A phenylalanine on a helix, with charged residues beside it and other aromatic rings nearby, marks the site studied here. The target is a nuclear transport factor 2 family protein from Streptomyces, and the binder is a nanobody.

Target sequence: MSTSAPHRPLTTAEVIDRFNQVFQQHDPSGLAALVADDCVMEGVSPAPDGSRVEGAEDCVRFWAELATDAANTFEIEDVLVAGELSVIRWRFVFGSGDKDYVRCVNVMRVENGLITEACGYAKTA

Starting nanobody: QLQLVESGGGLVQAGGSMRLSCAASRNLTPYDVGWHRQAPGKQRELVAKIFGGKTDYADSVKGRFTISRDNTKNTVYLQMNSLKVEDTAVYYCAALLMVPPLEYWGQGTQVTVSS

Modelled complex:
């Protein structure tokens, strides 16, 4: 049952919850609606700054292809929301071995209900 | 997890052309994909890379080599023209997933350019 009364932008926490669900469910169908036209994403590597993806179309494409790979599991460890900022601690599980994971942080900014920035960080090997 | 298999290497005469293929087990859109080479006694060096619509080349191959990608076939190509003896090396395909930062390498394919 959708509610038609509140047409206000989603809160940062709501946006991040929906963003995380894309990866947890391997279902990017709602992703484009969460991403601002001027969104920028920076990866963890290569040094020093990580590769940069600019614009909603390219960011959505990147995230959608990552999310739809069902061989990997996205586990949320913790989410901290402070105003427009979110820190997502998460684990990328890429195999069945005891150490087949990478622990990551995604720092995201959400403005007026839309993701405008994402910066990735990760534990080193 | 991601597997990369190079093919297309072999023996070619100087001045000739050769195309290398890197077939991936998954879609390469989230990956920065590159060709590297290692000649005997030398350090491995980046030859060409592609991410999104952006390509980059080592100076020694610019104008002669072209990297391209076909995401529908999960394949990255290296077209090598005007080959020189100094291009002789094992060529490796590598893919860097940038978030999370995972690096995957193929086993390599030998390219030998004879004079």
């Amino acid at each position: 049952m959708s509610t038609s009364a509140p047409h206000r932008p989603l809160t940062t926490a709501e946006v991040i919850d929906r963003f995380n669900q894309v990866f947890q469910q391997h279902d990017p169908s709602g992703l484009a609606a969460l991403v601002a036209d001027d969104c920028v994403m920076e990866g963890v590597s290569p040094a020093p700054d990580g590769s940069r993806v600019e614009g909603a179309e390219d960011c959505v494409r990147f995230w959608a292809e990552l999310a739809t790979d069902a061989a990997n599991t996205f586990e949320i460890e913790d989410v901290l929301v402070a105003g427009e900022l979110s820190v997502i601690r998460w684990r990328f599980v890429f195999g069945s071995g005891d150490k087949d994971y990478v622990r990551c942080v995604n720092v995201m900014r959400v403005e007026n209900g839309l993701i405008t920035e994402a910066c990735g960080y990760a534990k080193t090997a | 997890q991601l597997q990369l298999v190079e093919s297309g290497g072999g023996l070619v005469q100087a001045g000739g052309s050769m195309r290398l293929s890197c077939a991936a087990s998954r879609n390469l859109t989230p990956y920065d994909v590159g060709w590297h080479r290692q000649a005997p006694g030398k350090q491995r060096e980046l030859v060409a890379k592609i991410f999104g619509g952006k390509t980059d080349y080592a100076d020694s191959v610019k104008g002669r080599f072209t990297i391209s990608r076909d995401n529908t076939k999960n394949t990255v190509y290296l077209q090598m023209n005007s080959l020189k003896v100094e291009d002789t090396a094992v060529y490796y395909c590598a893919a860097l997933l940038m978030v999370p930062p995972l690096e995957y390498w193929g086993q390599g394919t030998q390219v030998t350019v004879s004079s």

All structures and effects on binding come from computation rather than experiment. Numbering runs sequentially along each chain and follows no antibody scheme.

That phenylalanine is the target's F62, and the starting nanobody touches it with P30 in CDR1, F51 in CDR2 and M98 in CDR3. CDR3 also lies along the target's loop from G43 to P46 and reaches its hydrophobic strand residues W90, F92 and V102. Each variant is compared with the reference, the best design so far, and its replacements carry forward only if it becomes the new reference.

What happens with N to P at position 27 in CDR1 and L to T at position 97 in CDR3? The variant is a poorer predicted binder. In the reference, N27 rests against the target's E65, and L97 against its L66 and F92. The variant cannot be placed reliably on the target, so there are no new contacts to explain the result.

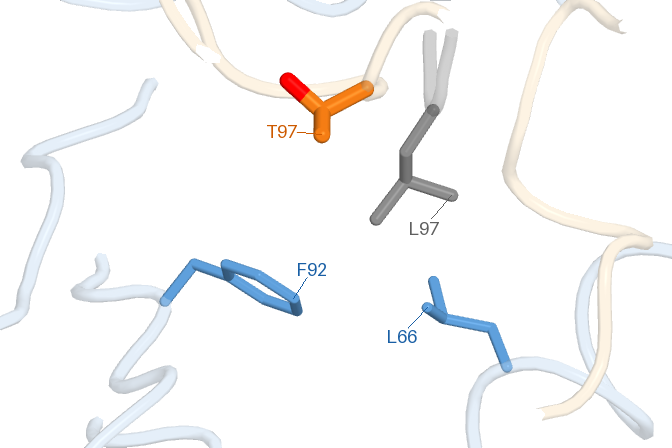
L to T at position 97 is shown with the old side chain in gray, the new one in orange, and target residues L66 and F92 in blue. Throughout, dashed lines are the polar contacts of just the one model drawn; some don't hold up in repeat predictions, and the text doesn't count them.

How does CDR2 respond to G to F at position 52 and G to D at position 53? The pair is predicted to stabilize the complex greatly, and this variant becomes the reference. Neither glycine has a lasting contact, whereas F52 lies against the target's helix at D58, R61 and F62. Binder residues L97 and V99 also gain F62, although L97 loses the target's F92 and L96 leaves its S45 and P46. D53 finds no steady partner, so a ring covering the helix is a plausible explanation, but neither replacement is tested alone.

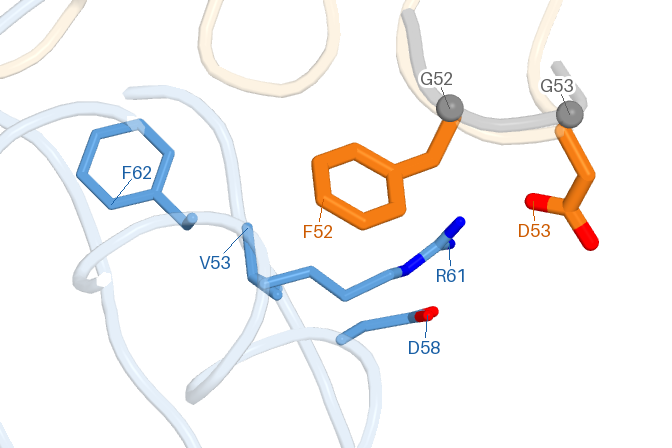
G to F at position 52 and G to D at position 53 appear with target residues V53, D58, R61 and F62.

What follows from F to H at position 52 with M to N at position 98? A far poorer predicted binder results, with no dependable placement. Polar groups replace both the ring on the target's helix and the methionine that touches its M41, G43, S51 and F62. Lost hydrophobic contact may be responsible, at either position or both.

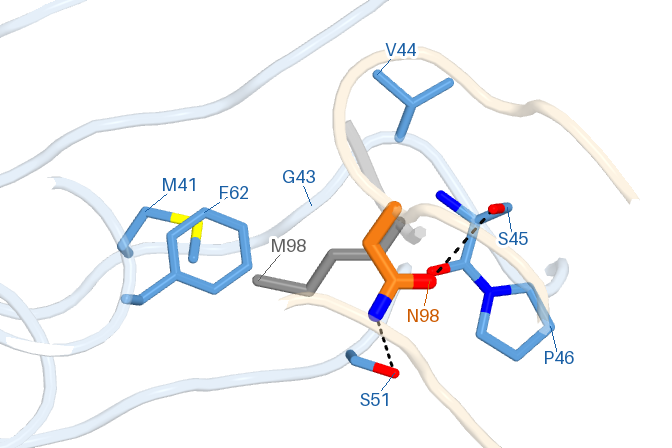
M to N at position 98 is drawn with target residues including M41, G43, S51 and F62.

What about F to Y at position 51 and L to F at position 97? Together they are predicted to destabilize the complex. Y51 keeps the target's S51 and V53 and adds F62, while F97 keeps the target's L66 and trades F62 for F92. The nanobody shifts, bringing its D53 near the like charge of the target's D58 and breaking the backbone hydrogen bond from M98 to the target's V44. Either effect could contribute.

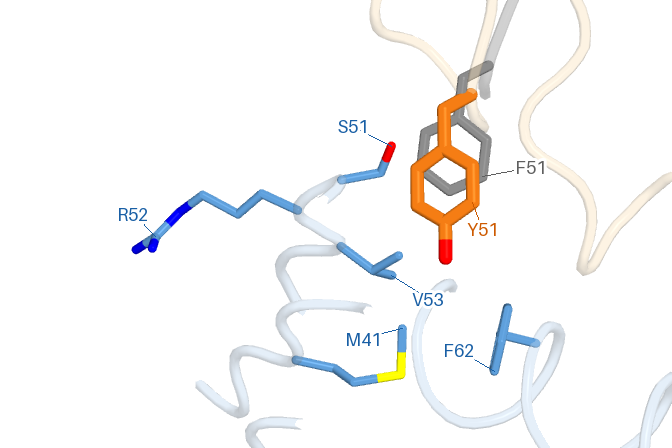
F to Y at position 51 is shown near target residues S51, V53 and F62.

How do P to N at position 30 and M to G at position 98 compare with the reference? Predicted binding is about the same, and the reference stays. P30 touches the target's F62 and E65, while N30 gives up E65 and hydrogen bonds to the F62 backbone. G98 loses the methionine's packing but retains its backbone hydrogen bonds to the target's V44 and S45. The long side chain may be dispensable, unless the replacements offset each other.

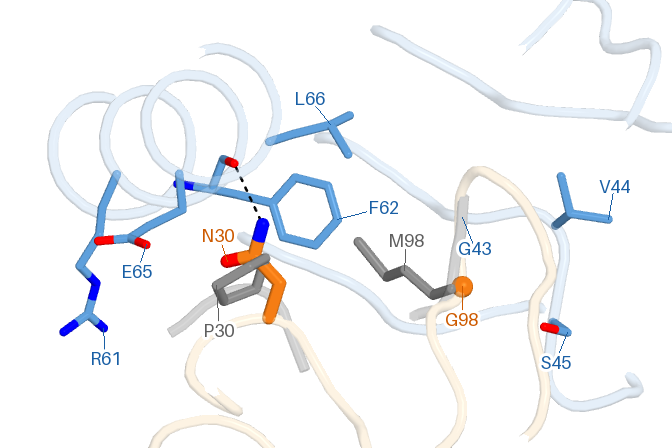
P to N at position 30 and M to G at position 98 appear with target residues V44, S45, F62 and E65.

What does M to A at position 98 do alone? It gives a better predicted binder and a new reference. Alanine gives up the target's M41, S51 and F62, but still touches G43 and keeps the backbone hydrogen bonds to V44 and S45. The binder's L96 returns to the target's S45 and P46. A short side chain probably lets CDR3 settle more comfortably along this loop.

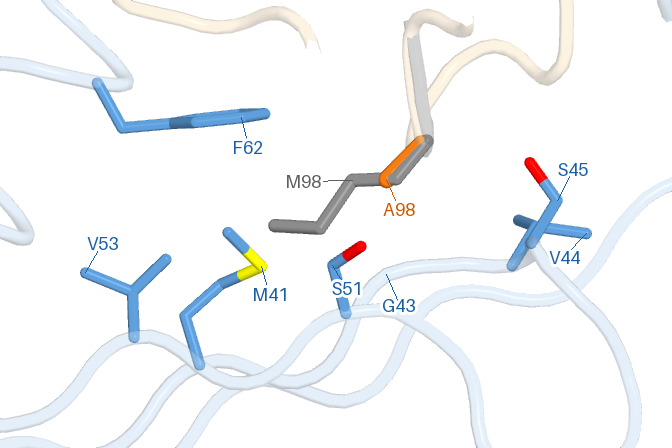
M to A at position 98 is drawn with target residues M41, G43, V44, S45 and F62.

Further along CDR3, what comes of V to F at position 99 and P to L at position 101? They are predicted to destabilize the complex severely. F99 keeps the target's V44 but exchanges M41, G43 and F62 for W90 and C104. Where P101 fits against the target's V44, V102 and A122, L101 only grazes V102. Extra bulk, or the loss of proline's rigidity, may distort CDR3.

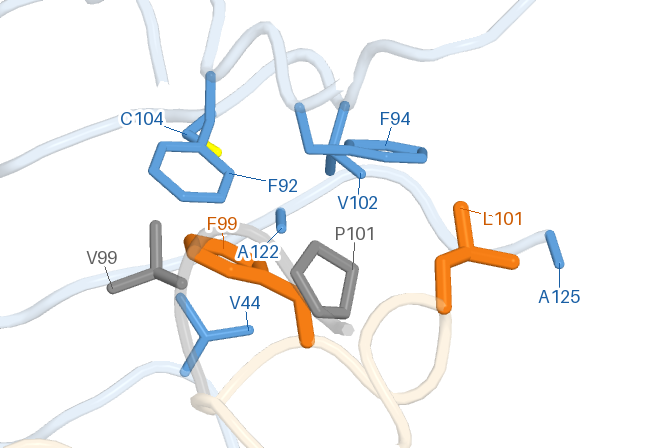
V to F at position 99 and P to L at position 101 appear with target residues V44, V102, C104 and A122, the old binder laid onto the new pose.

What is the effect of T to L at position 29 and P to I at position 100? The pair is predicted to stabilize the complex, so both replacements enter the reference. In CDR1, L29 meets the target's R61 and E65 as threonine does. I100 keeps the target's F92 and V102, loses L66 and W90, and forms a backbone hydrogen bond to S45, perhaps because it has the amide hydrogen that proline lacks. The binder's N27 also gains a hydrogen bond to the target's E65. The share of each replacement is unknown.

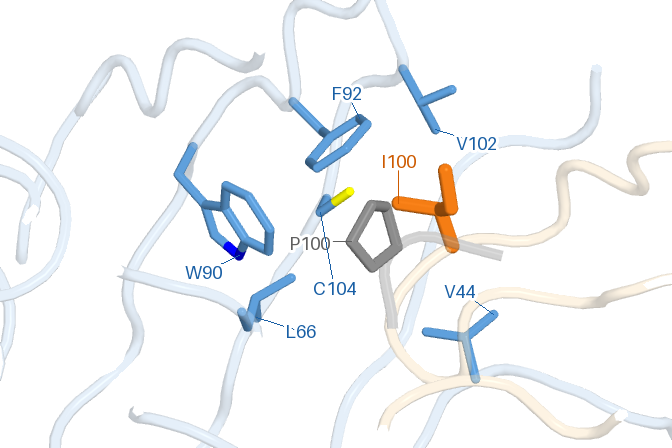
P to I at position 100 is shown among target residues L66, W90, F92 and V102.

How does Y to L at position 104, at the end of CDR3, fare? Predicted stability is essentially unchanged, and the tyrosine stays. Y104 only brushes the target's F94, and L104 has no steady contact, which suggests that this position contributes little to the interface.

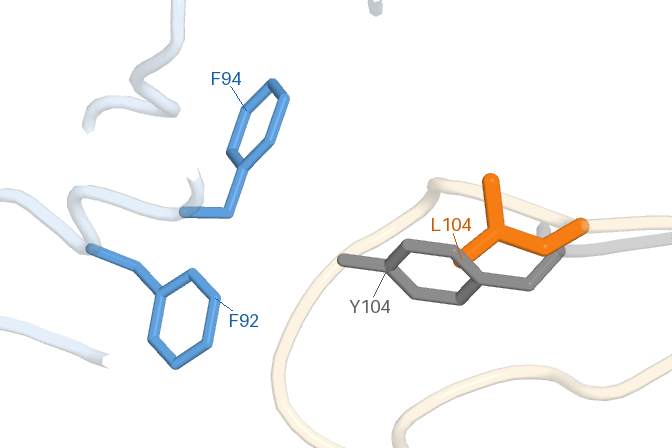
Y to L at position 104 is drawn with target residues F92 and F94.

And P to T at position 30? This variant is neither a better nor a poorer predicted binder, so it is not carried forward. Threonine keeps proline's contacts with the target's F62 and E65 and adds L66, while the binder's N27 loses its hydrogen bond to E65. The gains and losses may cancel.

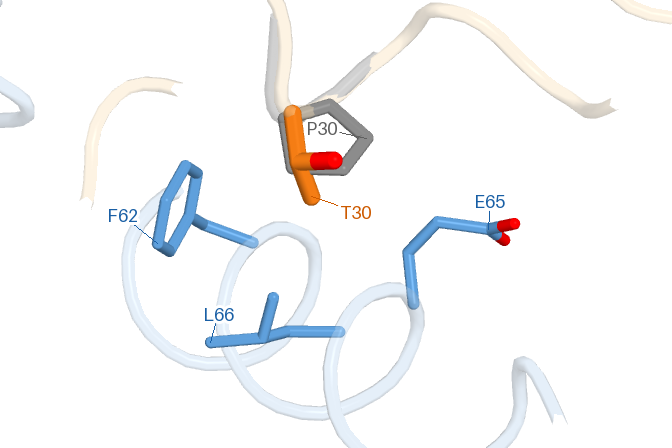
P to T at position 30 appears beside target residues F62, E65 and L66.

What happens with A to I at position 98 and I to R at position 100? The result is a much poorer predicted binder. The nanobody shifts, and I98 touches the target's V44 and F92 but lacks alanine's backbone hydrogen bond to V44. R100 merely skims the target's V102 and A125, losing isoleucine's contact with F92 and its bond to S45. Crowding at the loop and a charge on hydrophobic strands are both plausible causes.

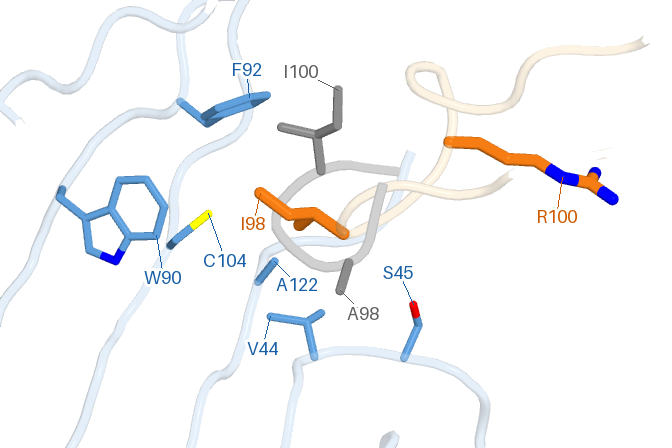
A to I at position 98 and I to R at position 100 appear with target residues V44, S45, W90 and F92, the old binder laid onto the new pose.

Where do F to H at position 51 and Y to M at position 104 lead? They are predicted to destabilize the complex strongly. F51 sits against the target's S51, V53 and F62, which the smaller, more polar histidine hardly reaches. M104 loses only a faint contact with the target's F94. Since leucine at position 104 makes little difference, position 51 is the likelier cause.

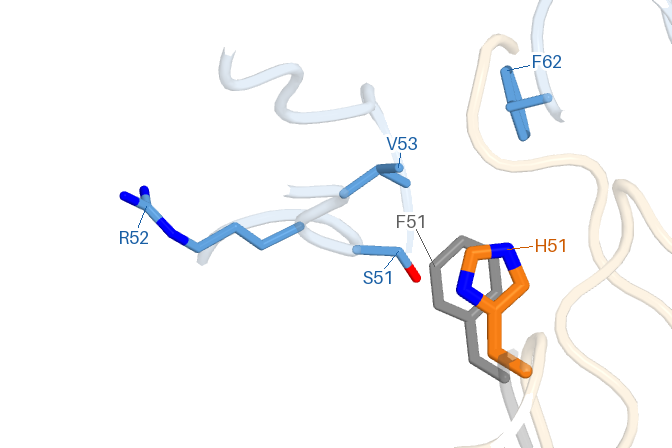
F to H at position 51 is shown with target residues S51, R52, V53 and F62.

What do F to L at position 52 and I to L at position 100 produce? They make a poorer predicted binder. In this reference F52 touches the target's V53, D58 and F62, and L52 falls short of F62. L100 reproduces isoleucine's contacts. The binder's D53 gains a salt bridge to the target's R61 but also approaches its negative D58. The missing contact between aromatic rings may matter, though it is not isolated.

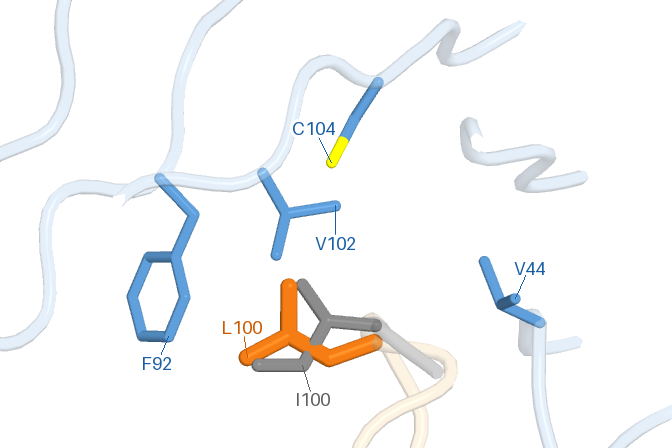
I to L at position 100 is drawn with target residues V44, F92, V102 and C104.

How about N to L at position 27 with L to I at position 96? This combination is predicted to destabilize the complex. Leucine cannot make asparagine's side-chain hydrogen bond to the target's E65, and scarcely touches that residue. I96 still rests on the target's S45 and P46. The lost polar contact is a possible cause, but the T30 variant loses the same bond with little effect, so isoleucine's different branching may also count.

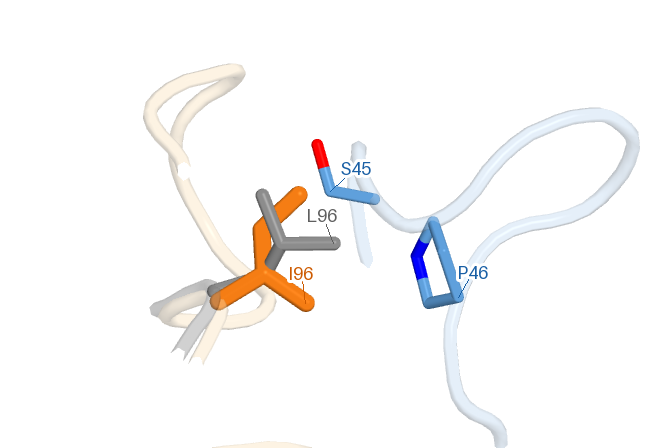
L to I at position 96 appears beside target residues S45 and P46.

What follows from L to W at position 97 and Y to F at position 104? The variant is a far poorer predicted binder. W97 keeps the target's L66 and F92, adds N72 and makes a backbone hydrogen bond to S45. However, the binder's I100 loses its own bond to S45, and positions 102 and 104 both lose the target's F94. The large indole seems to gain contacts at its neighbours' expense.

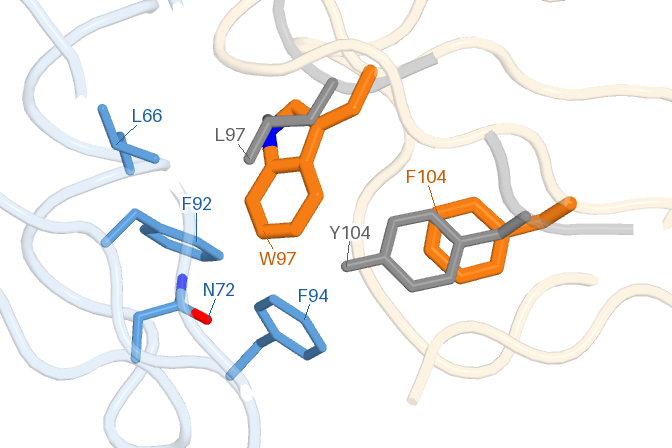
L to W at position 97 and Y to F at position 104 are shown with target residues L66, N72, F92 and F94.

What does F to D at position 51 do by itself? It is predicted to destabilize the complex greatly. Aspartate touches and hydrogen bonds to the target's S51, but abandons V53 and F62, and the binder's D53 comes close to the target's like-charged D58. A small charged group apparently cannot stand in for a ring on this hydrophobic patch.

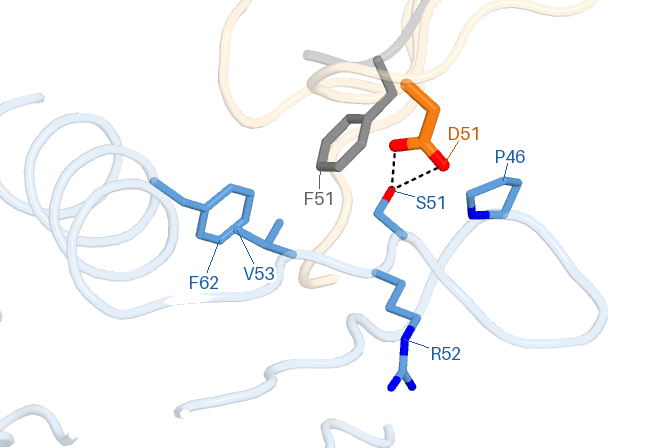
F to D at position 51 is drawn with target residues P46, S51, V53 and F62.

How do P to F at position 30 and I to F at position 100 fare? They yield a much poorer predicted binder. F30 keeps the target's F62 and E65 and adds L66, which the binder's L97 loses. F100 stays on the target's F92, swaps V102 for C104 and loses the backbone hydrogen bond to S45. Either ring may be too large for its place.

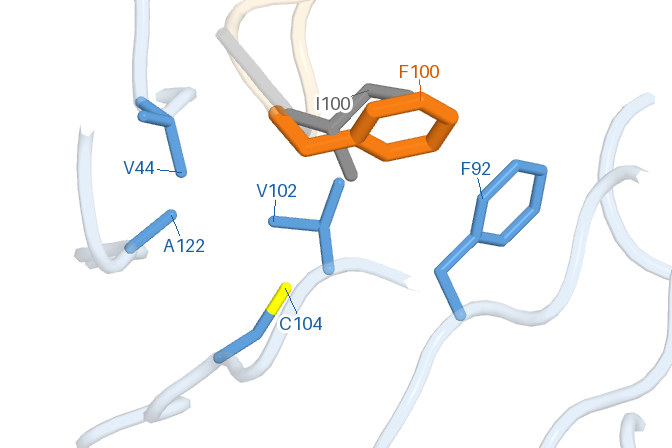
I to F at position 100 appears among target residues V44, F92, V102 and C104.

What comes of F to Y at position 51 with L to G at position 96? The pair is predicted to destabilize the complex markedly. Y51 holds the target's S51 and V53 but not F62, and glycine has no side chain to cover the target's S45 and P46 as leucine does. Uncovering that loop is probably costly, though tyrosine, never tested alone, may contribute.

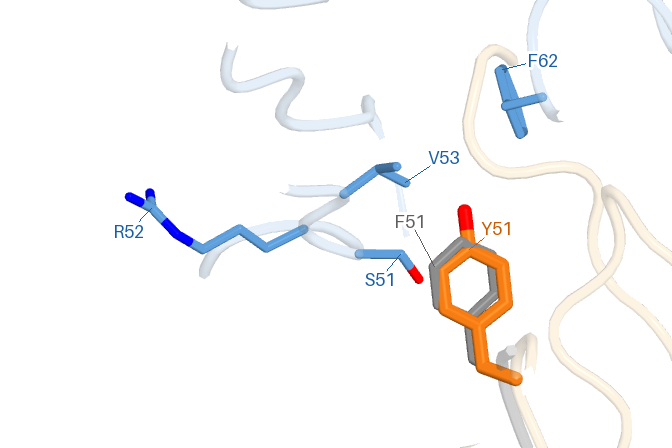
F to Y at position 51 is shown with target residues S51, R52, V53 and F62.

What is the effect of L to H at position 96 and L to W at position 102? This is a far poorer predicted binder. H96 remains on the target's S45 and P46 and adds hydrogen bonds to S45 and S51, while W102 keeps the target's F94 and adds V102. Salt bridges form from CDR2, but in CDR1, R26 loses packing with the target's D69 and N27 loses its hold on E65. The contacts do not clearly explain so large a drop.

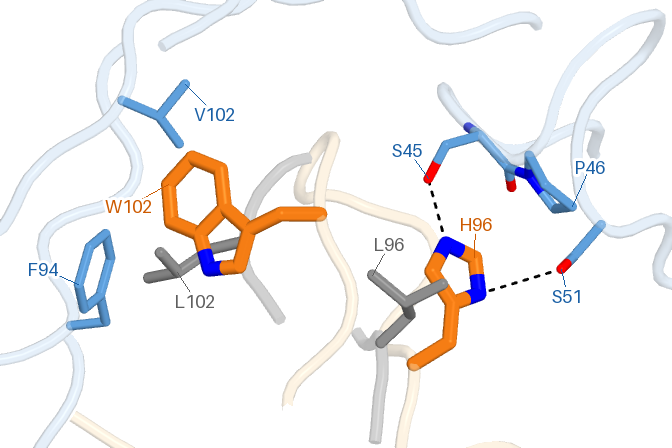
L to H at position 96 and L to W at position 102 appear with target residues S45, P46, S51, F94 and V102.

The best design overall carries T to L at position 29, G to F at position 52, G to D at position 53, M to A at position 98 and P to I at position 100. It is a far better predicted binder than the starting nanobody, and its interface is modelled with confidence.

Its sequence: QLQLVESGGGLVQAGGSMRLSCAASRNLLPYDVGWHRQAPGKQRELVAKIFFDKTDYADSVKGRFTISRDNTKNTVYLQMNSLKVEDTAVYYCAALLAVIPLEYWGQGTQVTVSS

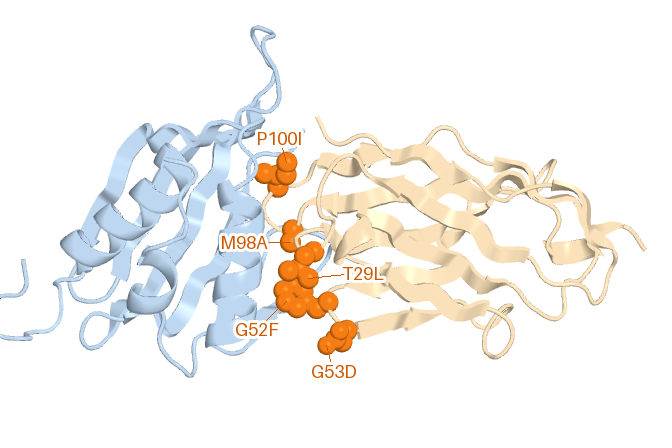
The whole final complex is shown with the target in pale blue, the binder in pale orange and the side chains that differ from the start as orange spheres.

Against this target, the predictions favor surrounding F62 with hydrophobic side chains of the right size. In CDR2 that means phenylalanines at binder positions 51 and 52, covering the target's V53 and F62. Aspartate at position 51 is the clearest thing to avoid, and every variant that replaces either ring is a poorer predicted binder.

In CDR3, they favor a small alanine at position 98, whose backbone pairs with the target's V44 and S45. Around it, moderate nonpolar side chains fit best: L96 on the target's S45 and P46, L97 and V99 by its L66, I100 on its F92 and V102, and P101 by its V44 and A122. In CDR1, the favored design keeps R26 and N27 as polar partners for the target's acidic D69 and E65, while binder positions 30 and 104 tolerate some change.

The predictions disfavor variants with aromatic rings at binder positions 97, 99, 100 or 102, arginine at position 100, or glycine or histidine at position 96, although all of that evidence comes from paired replacements. They favor preserving the fit of all three CDRs over adding contacts at any one residue.